The target is an AsnC family transcriptional regulator from an Acidobacteriota bacterium.

Target sequence: MEQSLDAIAWWPLRFPEGGSMRAYVLVNVRPGKVREVVRAVSQMEGVRHADACWGVTDIFAYVETPDEKTLHELVIDKIQSLEGVDRTETHIVVE

Starting nanobody, numbered sequentially along the chain: QVQLVESGGGPVEAGGSLRLSCAASGRTSGILAMAWFRQAPGKEREFLSVLSFLDDSTSIADSVKGRFTMSRDPAKITVYLQMNGLKPEDTAVYYCAASRTYYSNGYARPDRYADWGQGTQVTVSS

The two are predicted to dock like this:
Amino acid sequence: MEQSLDAIAWWPLRFPEGGSMRAYVLVNVRPGKVREVVRAVSQMEGVRHADACWGVTDIFAYVETPDEKTLHELVIDKIQSLEGVDRTETHIVVE
Amino acid sequence: QVQLVESGGGPVEAGGSLRLSCAASGRTSGILAMAWFRQAPGKEREFLSVLSFLDDSTSIADSVKGRFTMSRDPAKITVYLQMNGLKPEDTAVYYCAASRTYYSNGYARPDRYADWGQGTQVTVSS
């Protein structure tokens, strides 16, 4: 097999062969939207669980997706598109 | 750790162009965004542009929109800042920065970046 795939595969999200991607997605919501958003997030495919919390961050979601593209779609296209979501942060699990 | 090395700075006449490069080396896995900032003497660091590797998107500050363009090398962890129509007020040290966190917004804040280059001087003469 050619070595060119390794030279092309500069991925900020590279992971061990065969591994899924796990991440914590932190979500802040507009006032009054926490219950609606946490419920919606909890039901999304790839979301292992989500909890509404007191503090600076309103919702912590633990997600697991098969690859980077699926993580992008979950965060950008689904979670961030929910009415009431103000901003998100994504922290990739490395161990 | 990761090292960020800027290059391509130098003197240039007003109206001219420069292309800055920032190469990342070392522990580069997990970098999710790279950005350009600049700092003129006596001023705060100013955000210029960010490229997010999660969605391959770029964002650019209004102050340089239309003149500066950010891009990346598809084969190596290297980002570029193409600067056109340079003016004396663009004179500054230009910095590359990297973040291992994806933010839906707020990349303009310097505290969102844990890793910084040493900077490259750009001097635009009138």

Every structure and binding effect here is computed, a plausible estimate that has not been measured.

## Position 102

Our first candidate has leucine in place of Tyr102, in the binder's CDR3. Relative to the working design, for now the starting nanobody, predicted binding deteriorates sharply. The tyrosine rests against the target's Val75, Ile76 and Thr90, hydrogen-bonds to Gln80, and pairs its backbone with Thr90. Leucine is hydrophobic but lacks the ring and hydroxyl, which may be why no reliable complex emerges.

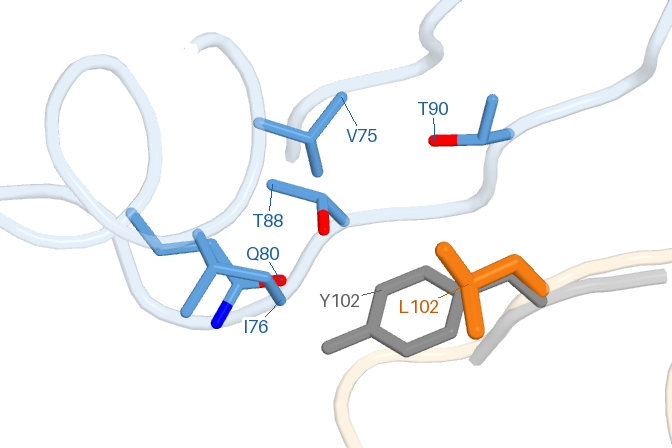
Leucine in place of Tyr102 near target Val75, Ile76, Gln80 and Thr90, with the old side chain gray, the new one orange and target residues blue. Only one of the repeated predictions is pictured each time, with dashes for its possible hydrogen bonds; the description keeps to bonds found in a majority of the models.

## Position 55

Tyrosine in place of Asp55, in CDR2, may render the binder far less potent than the working design, by prediction. The aspartate only grazes the target's helical His72 and Ile76. The variant has no dependable pose, so crowding by the ring is only a guess.

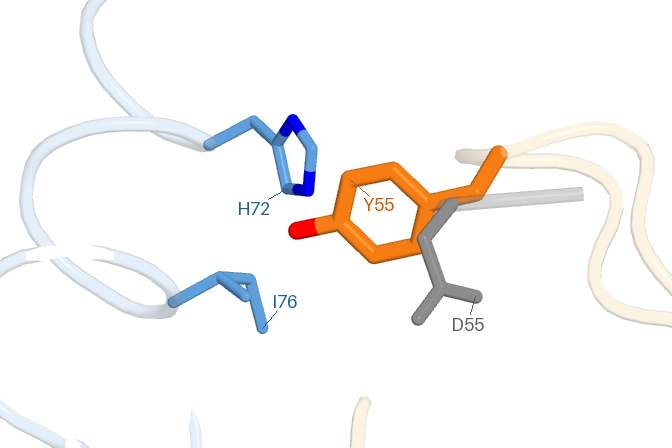
Tyrosine in place of Asp55, near target His72 and Ile76.

## Positions 29, 101 and 103

Next come isoleucine in place of Ser29, leucine in place of Thr101 and arginine in place of Tyr103. This variant is expected to bind much less tightly than the working design. The original residues respectively brush the target's Pro12, lean on His91 and lie against Glu89. With the placement now uncertain, we cannot apportion the loss.

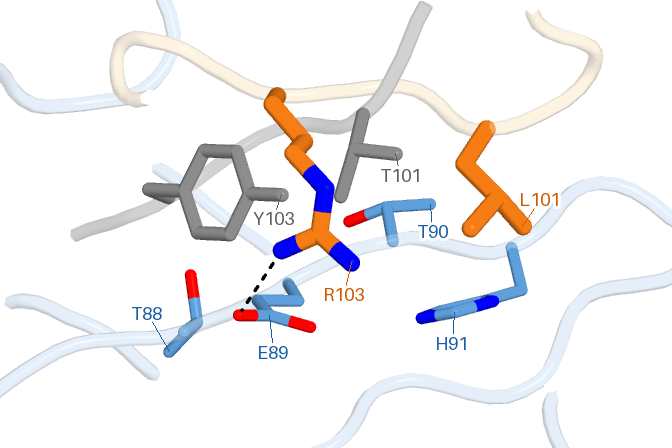
Leucine in place of Thr101 and arginine in place of Tyr103, near target Glu89 and His91.

## Position 102

With asparagine in place of Tyr102, the binder is predicted to lose a great deal of affinity, and its pose is unresolved. An amide can form hydrogen bonds, but is probably too short and polar to cover the target's Val75 and Ile76 while reaching Gln80.

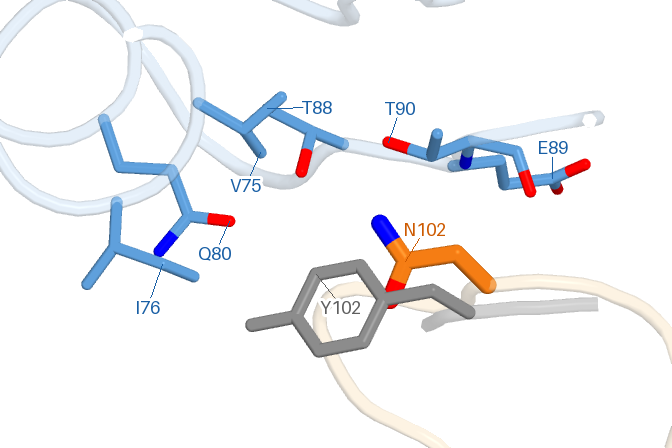
Asparagine in place of Tyr102, overlaid on the earlier pose near target Val75, Ile76, Gln80 and Thr90.

## Positions 30 and 101

In this model, tryptophan in place of Gly30 with aspartate in place of Thr101 appears to leave the binder much worse at binding. The glycine, in CDR1, skims the target's Pro12, and the threonine meets His91. Either added bulk or added charge could be responsible, and no trustworthy pose distinguishes them.

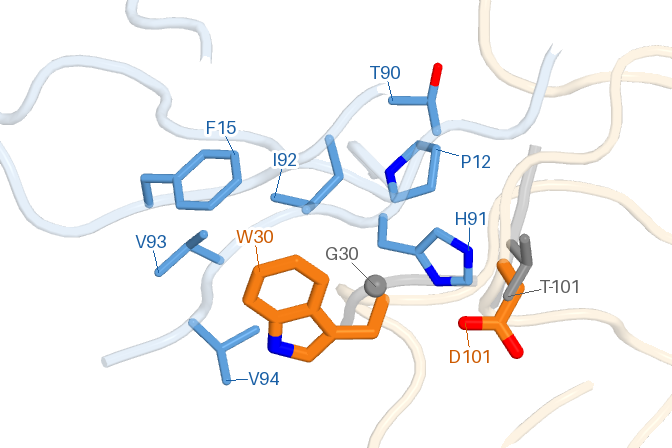
Tryptophan in place of Gly30 and aspartate in place of Thr101, overlaid on the earlier pose near target Pro12 and His91.

## Position 55

It seems from the prediction that serine in place of Asp55 makes binding far weaker than the working design's. Again there is no settled complex. Since small and large replacements both fare badly, bulk alone cannot be the reason. The carboxylate may matter, though its faint contacts with the target's His72 and Ile76 do not explain why.

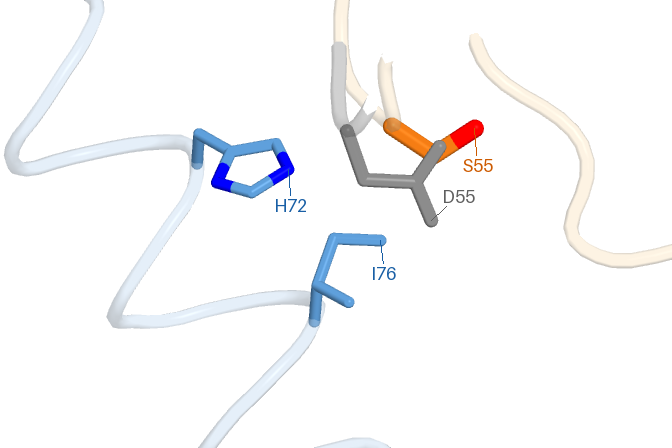
Serine in place of Asp55, near target His72 and Ile76.

## Position 103

Now take arginine in place of Tyr103 alone: relative to the working design, predicted binding deteriorates, though less drastically than with the earlier triple substitution. Arginine might seem a natural partner for the target's Glu89, but no convincing pose appears. Perhaps the flat ring lying along that glutamate is worth more than an opposite charge.

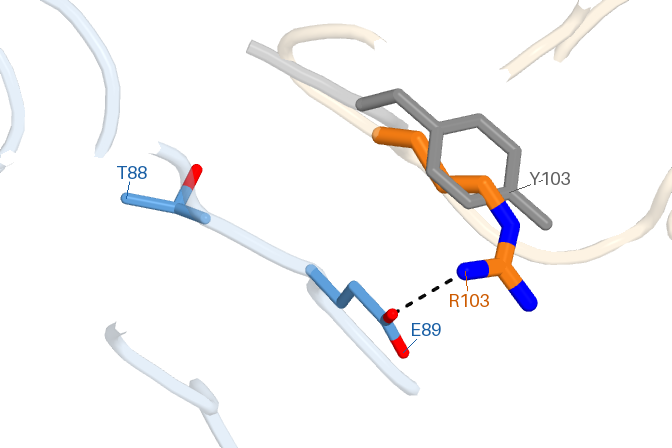
Arginine in place of Tyr103, near target Thr88 and Glu89.

## Positions 56 and 101

Asparagine in place of Asp56, together with isoleucine in place of Thr101, may render the binder more potent, according to the model. Position 56 has no lasting target contact before or after. Isoleucine keeps threonine's branched shape and its contact with the target's His91, while offering more nonpolar surface. That could help, although neither substitution is tested alone. Both enter the working design.

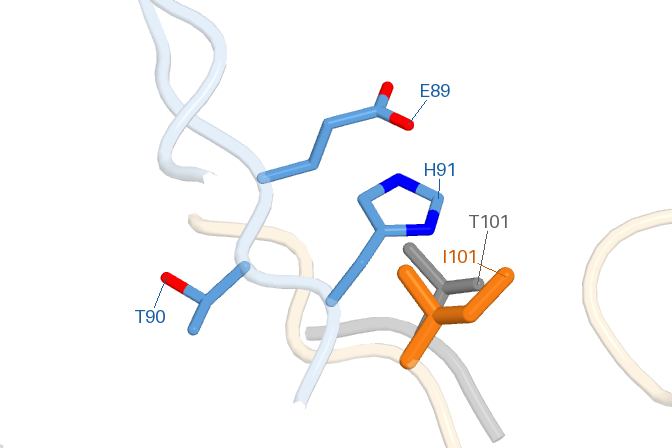
Isoleucine in place of Thr101, near target Glu89, Thr90 and His91.

## Position 102

On this updated background, leucine in place of Tyr102 should bind far less tightly than the working design, the calculation suggests. The pose is once more unreliable. Isoleucine next door apparently cannot compensate for removing the ring from the target's Val75 and Ile76 and the hydrogen bond from Gln80.

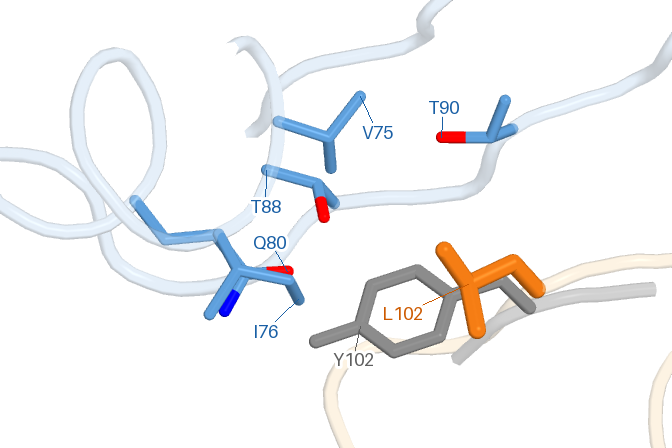
Leucine in place of Tyr102, near target Val75, Ile76, Gln80 and Thr90.

## Position 53

The candidate with leucine in place of Phe53, in CDR2, is predicted to lose much of its affinity. Here we can follow the rearrangement. Phenylalanine sits against the target's Trp11, whereas leucine meets Leu13. The binder's Asp55 shifts from Ile76 to His72, its Leu54 loses a backbone hydrogen bond to His72, and its Tyr102 loses the bond to Gln80. The aromatic ring plausibly positions much of the interface.

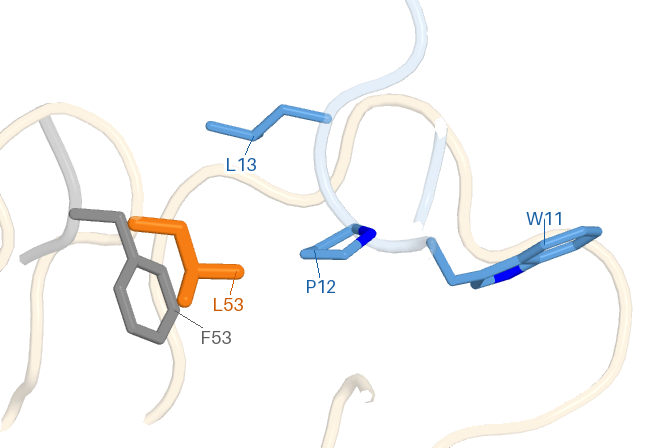
Leucine in place of Phe53, near target Trp11, Pro12 and Leu13.

## Positions 101, 103 and 105

Here we have valine in place of Ile101, glycine in place of Tyr103 and serine in place of Asn105. In this model, they appear to leave the binder far worse at binding. The original side chains lie along one target strand, on His91, Glu89 and Arg87 respectively. Shrinking all three probably removes too much packing, and no clear pose remains.

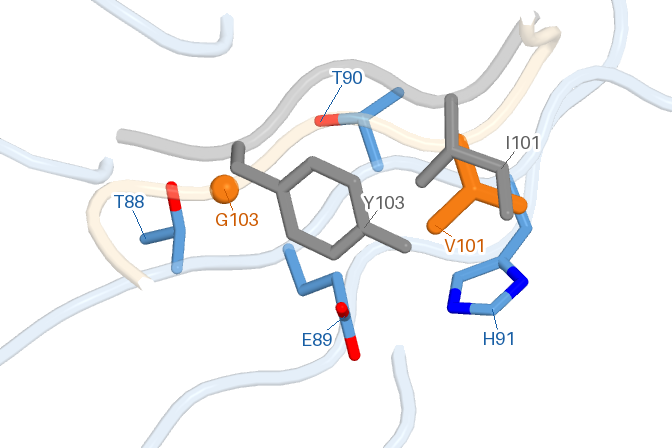
Valine in place of Ile101 and glycine in place of Tyr103, near target Glu89 and His91.

## Positions 57, 105 and 109

This candidate has threonine in place of Ser57, aspartate in place of Asn105 and proline in place of Arg109. It seems to bind more strongly than the working design in the prediction. Positions 57 and 109 make no persistent target contact in either form. Aspartate, like asparagine, rests on the target's Arg87, now with a complementary charge. That is an attractive explanation, but proline might also stiffen CDR3. All three are carried forward.

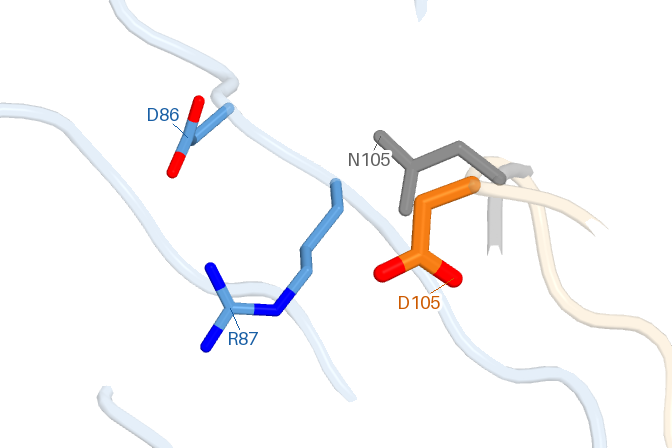
Aspartate in place of Asn105, near target Asp86 and Arg87.

## Positions 27 and 101

Consider asparagine in place of Arg27 with methionine in place of Ile101: relative to the working design, computed binding deteriorates severely. The arginine has no stable target contact, while the isoleucine sits on the target's His91. Flexible methionine may fit there less well, but with two substitutions and no firm pose, the cause stays open.

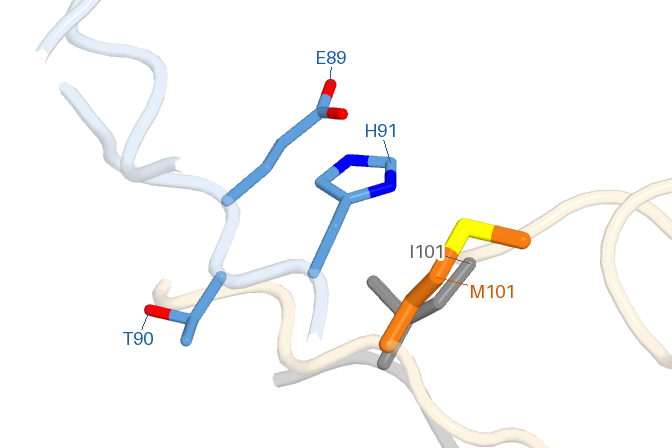
Methionine in place of Ile101, near target Glu89, Thr90 and His91.

## Position 29

Tryptophan in place of Ser29, in CDR1, is expected to render the binder more potent than the working design. The serine lies against the target's Phe15. The indole instead reaches Ile92 and Val94, and the binder's Phe53 gains contact with Pro12. A broad ring covering these hydrophobic residues is a likely source of the gain, and we keep it in the working design.

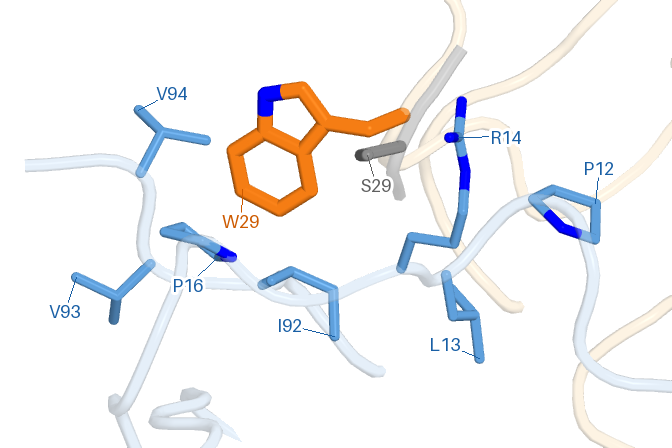
Tryptophan in place of Ser29, near target Pro12, Ile92 and Val94.

## Positions 28, 56 and 102

Next are leucine in place of Thr28, leucine in place of Asn56 and glycine in place of Tyr102. By prediction, this variant should bind much less tightly than the working design, and it finds no definite pose. Thr28 only brushes the target's Pro12 and Arg14, and Asn56 has no regular contact. Removing the tyrosine from the target's Val75, Ile76, Gln80 and Thr90 is the natural suspect, though not isolated here.

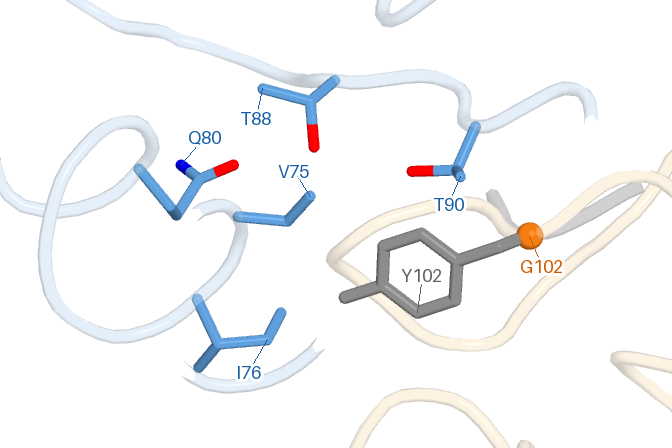
Glycine in place of Tyr102, near target Val75, Ile76, Gln80 and Thr90.

## Position 102

With threonine in place of Tyr102, the binder is predicted to suffer a large loss of affinity, and its placement is uncertain. Threonine retains a hydroxyl, but close to the backbone. The site seems to need tyrosine's reach, spanning the target's Val75 and Ile76 and bonding to Gln80.

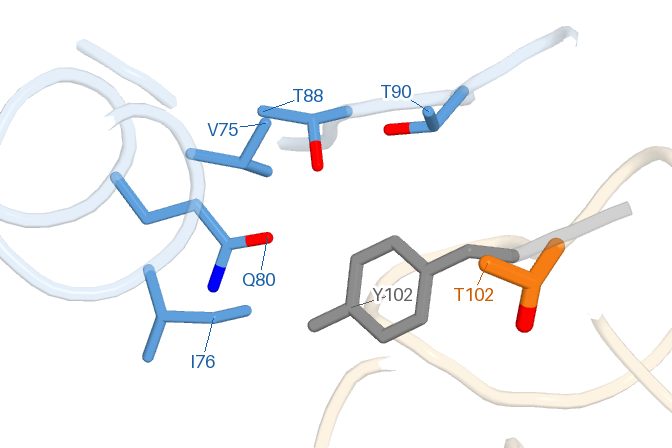
Threonine in place of Tyr102, near target Val75, Ile76, Gln80 and Thr90.

## Position 55

In this model, tyrosine in place of Asp55 appears to leave the current working design far worse at binding. This time there is a pose to inspect. Aspartate contacts the target's Ile76, and tyrosine adds His72. The binder's Phe53 also gains Trp10, and its Ser104 bonds to Gln80. However, the binder's Leu32 leaves Leu13, and its Leu54 loses both Leu71 and the backbone hydrogen bond to His72. The new contacts apparently do not repay those losses, and aspartate may be what keeps CDR2 seated.

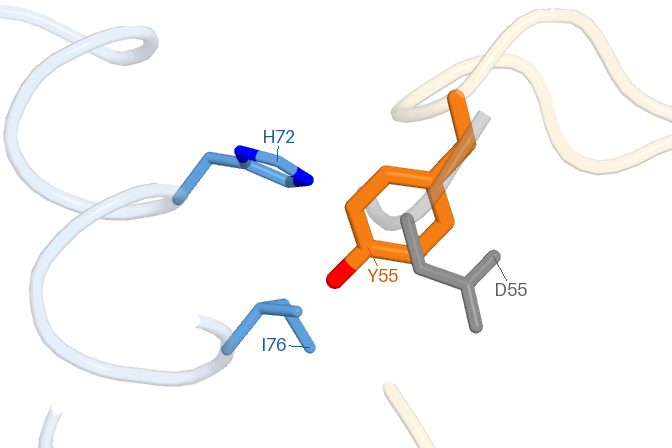
Tyrosine in place of Asp55, near target His72 and Ile76.

## What this target wants

The best design overall is the working design that gained Trp29, and it also carries Asn56, Thr57, Ile101, Asp105 and Pro109. It is predicted to bind far better than the starting nanobody, with a confidently modelled interface.

Final sequence: QVQLVESGGGPVEAGGSLRLSCAASGRTWGILAMAWFRQAPGKEREFLSVLSFLDNTTSIADSVKGRFTMSRDPAKITVYLQMNGLKPEDTAVYYCAASRIYYSDGYAPPDRYADWGQGTQVTVSS

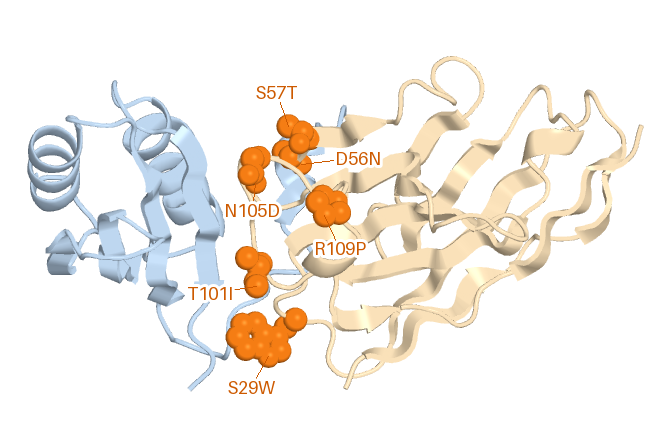
The final complex, with the target pale blue, the binder pale orange and side chains that differ from the start as orange spheres.

The predictions favor a CDR3 running along the target's strand, with the binder's Tyr102 and Ser104 making backbone hydrogen bonds to Thr90 and Thr88. Position 102 wants tyrosine's ring and hydroxyl, and position 103 prefers tyrosine to arginine against the target's Glu89. Branched, nonpolar Ile101 on the target's His91 and acidic Asp105 on its Arg87 look suitable, though each arrived with other substitutions.

Elsewhere, the predictions favor large rings: the binder's Trp29 on Ile92 and Val94, and its Phe53 on Trp11 and Pro12. The binder's Leu32 and Ile77 add nonpolar contact with Leu13 and Trp11, its Gly30 pairs backbones with Pro12, and its Leu54 and Asp55 sit against the target's helix.

They argue against shrinking the binder's aromatics at 53 and 102, replacing its Asp55 with serine or tyrosine, and adding contacts at the cost of Leu54's hold on that helix.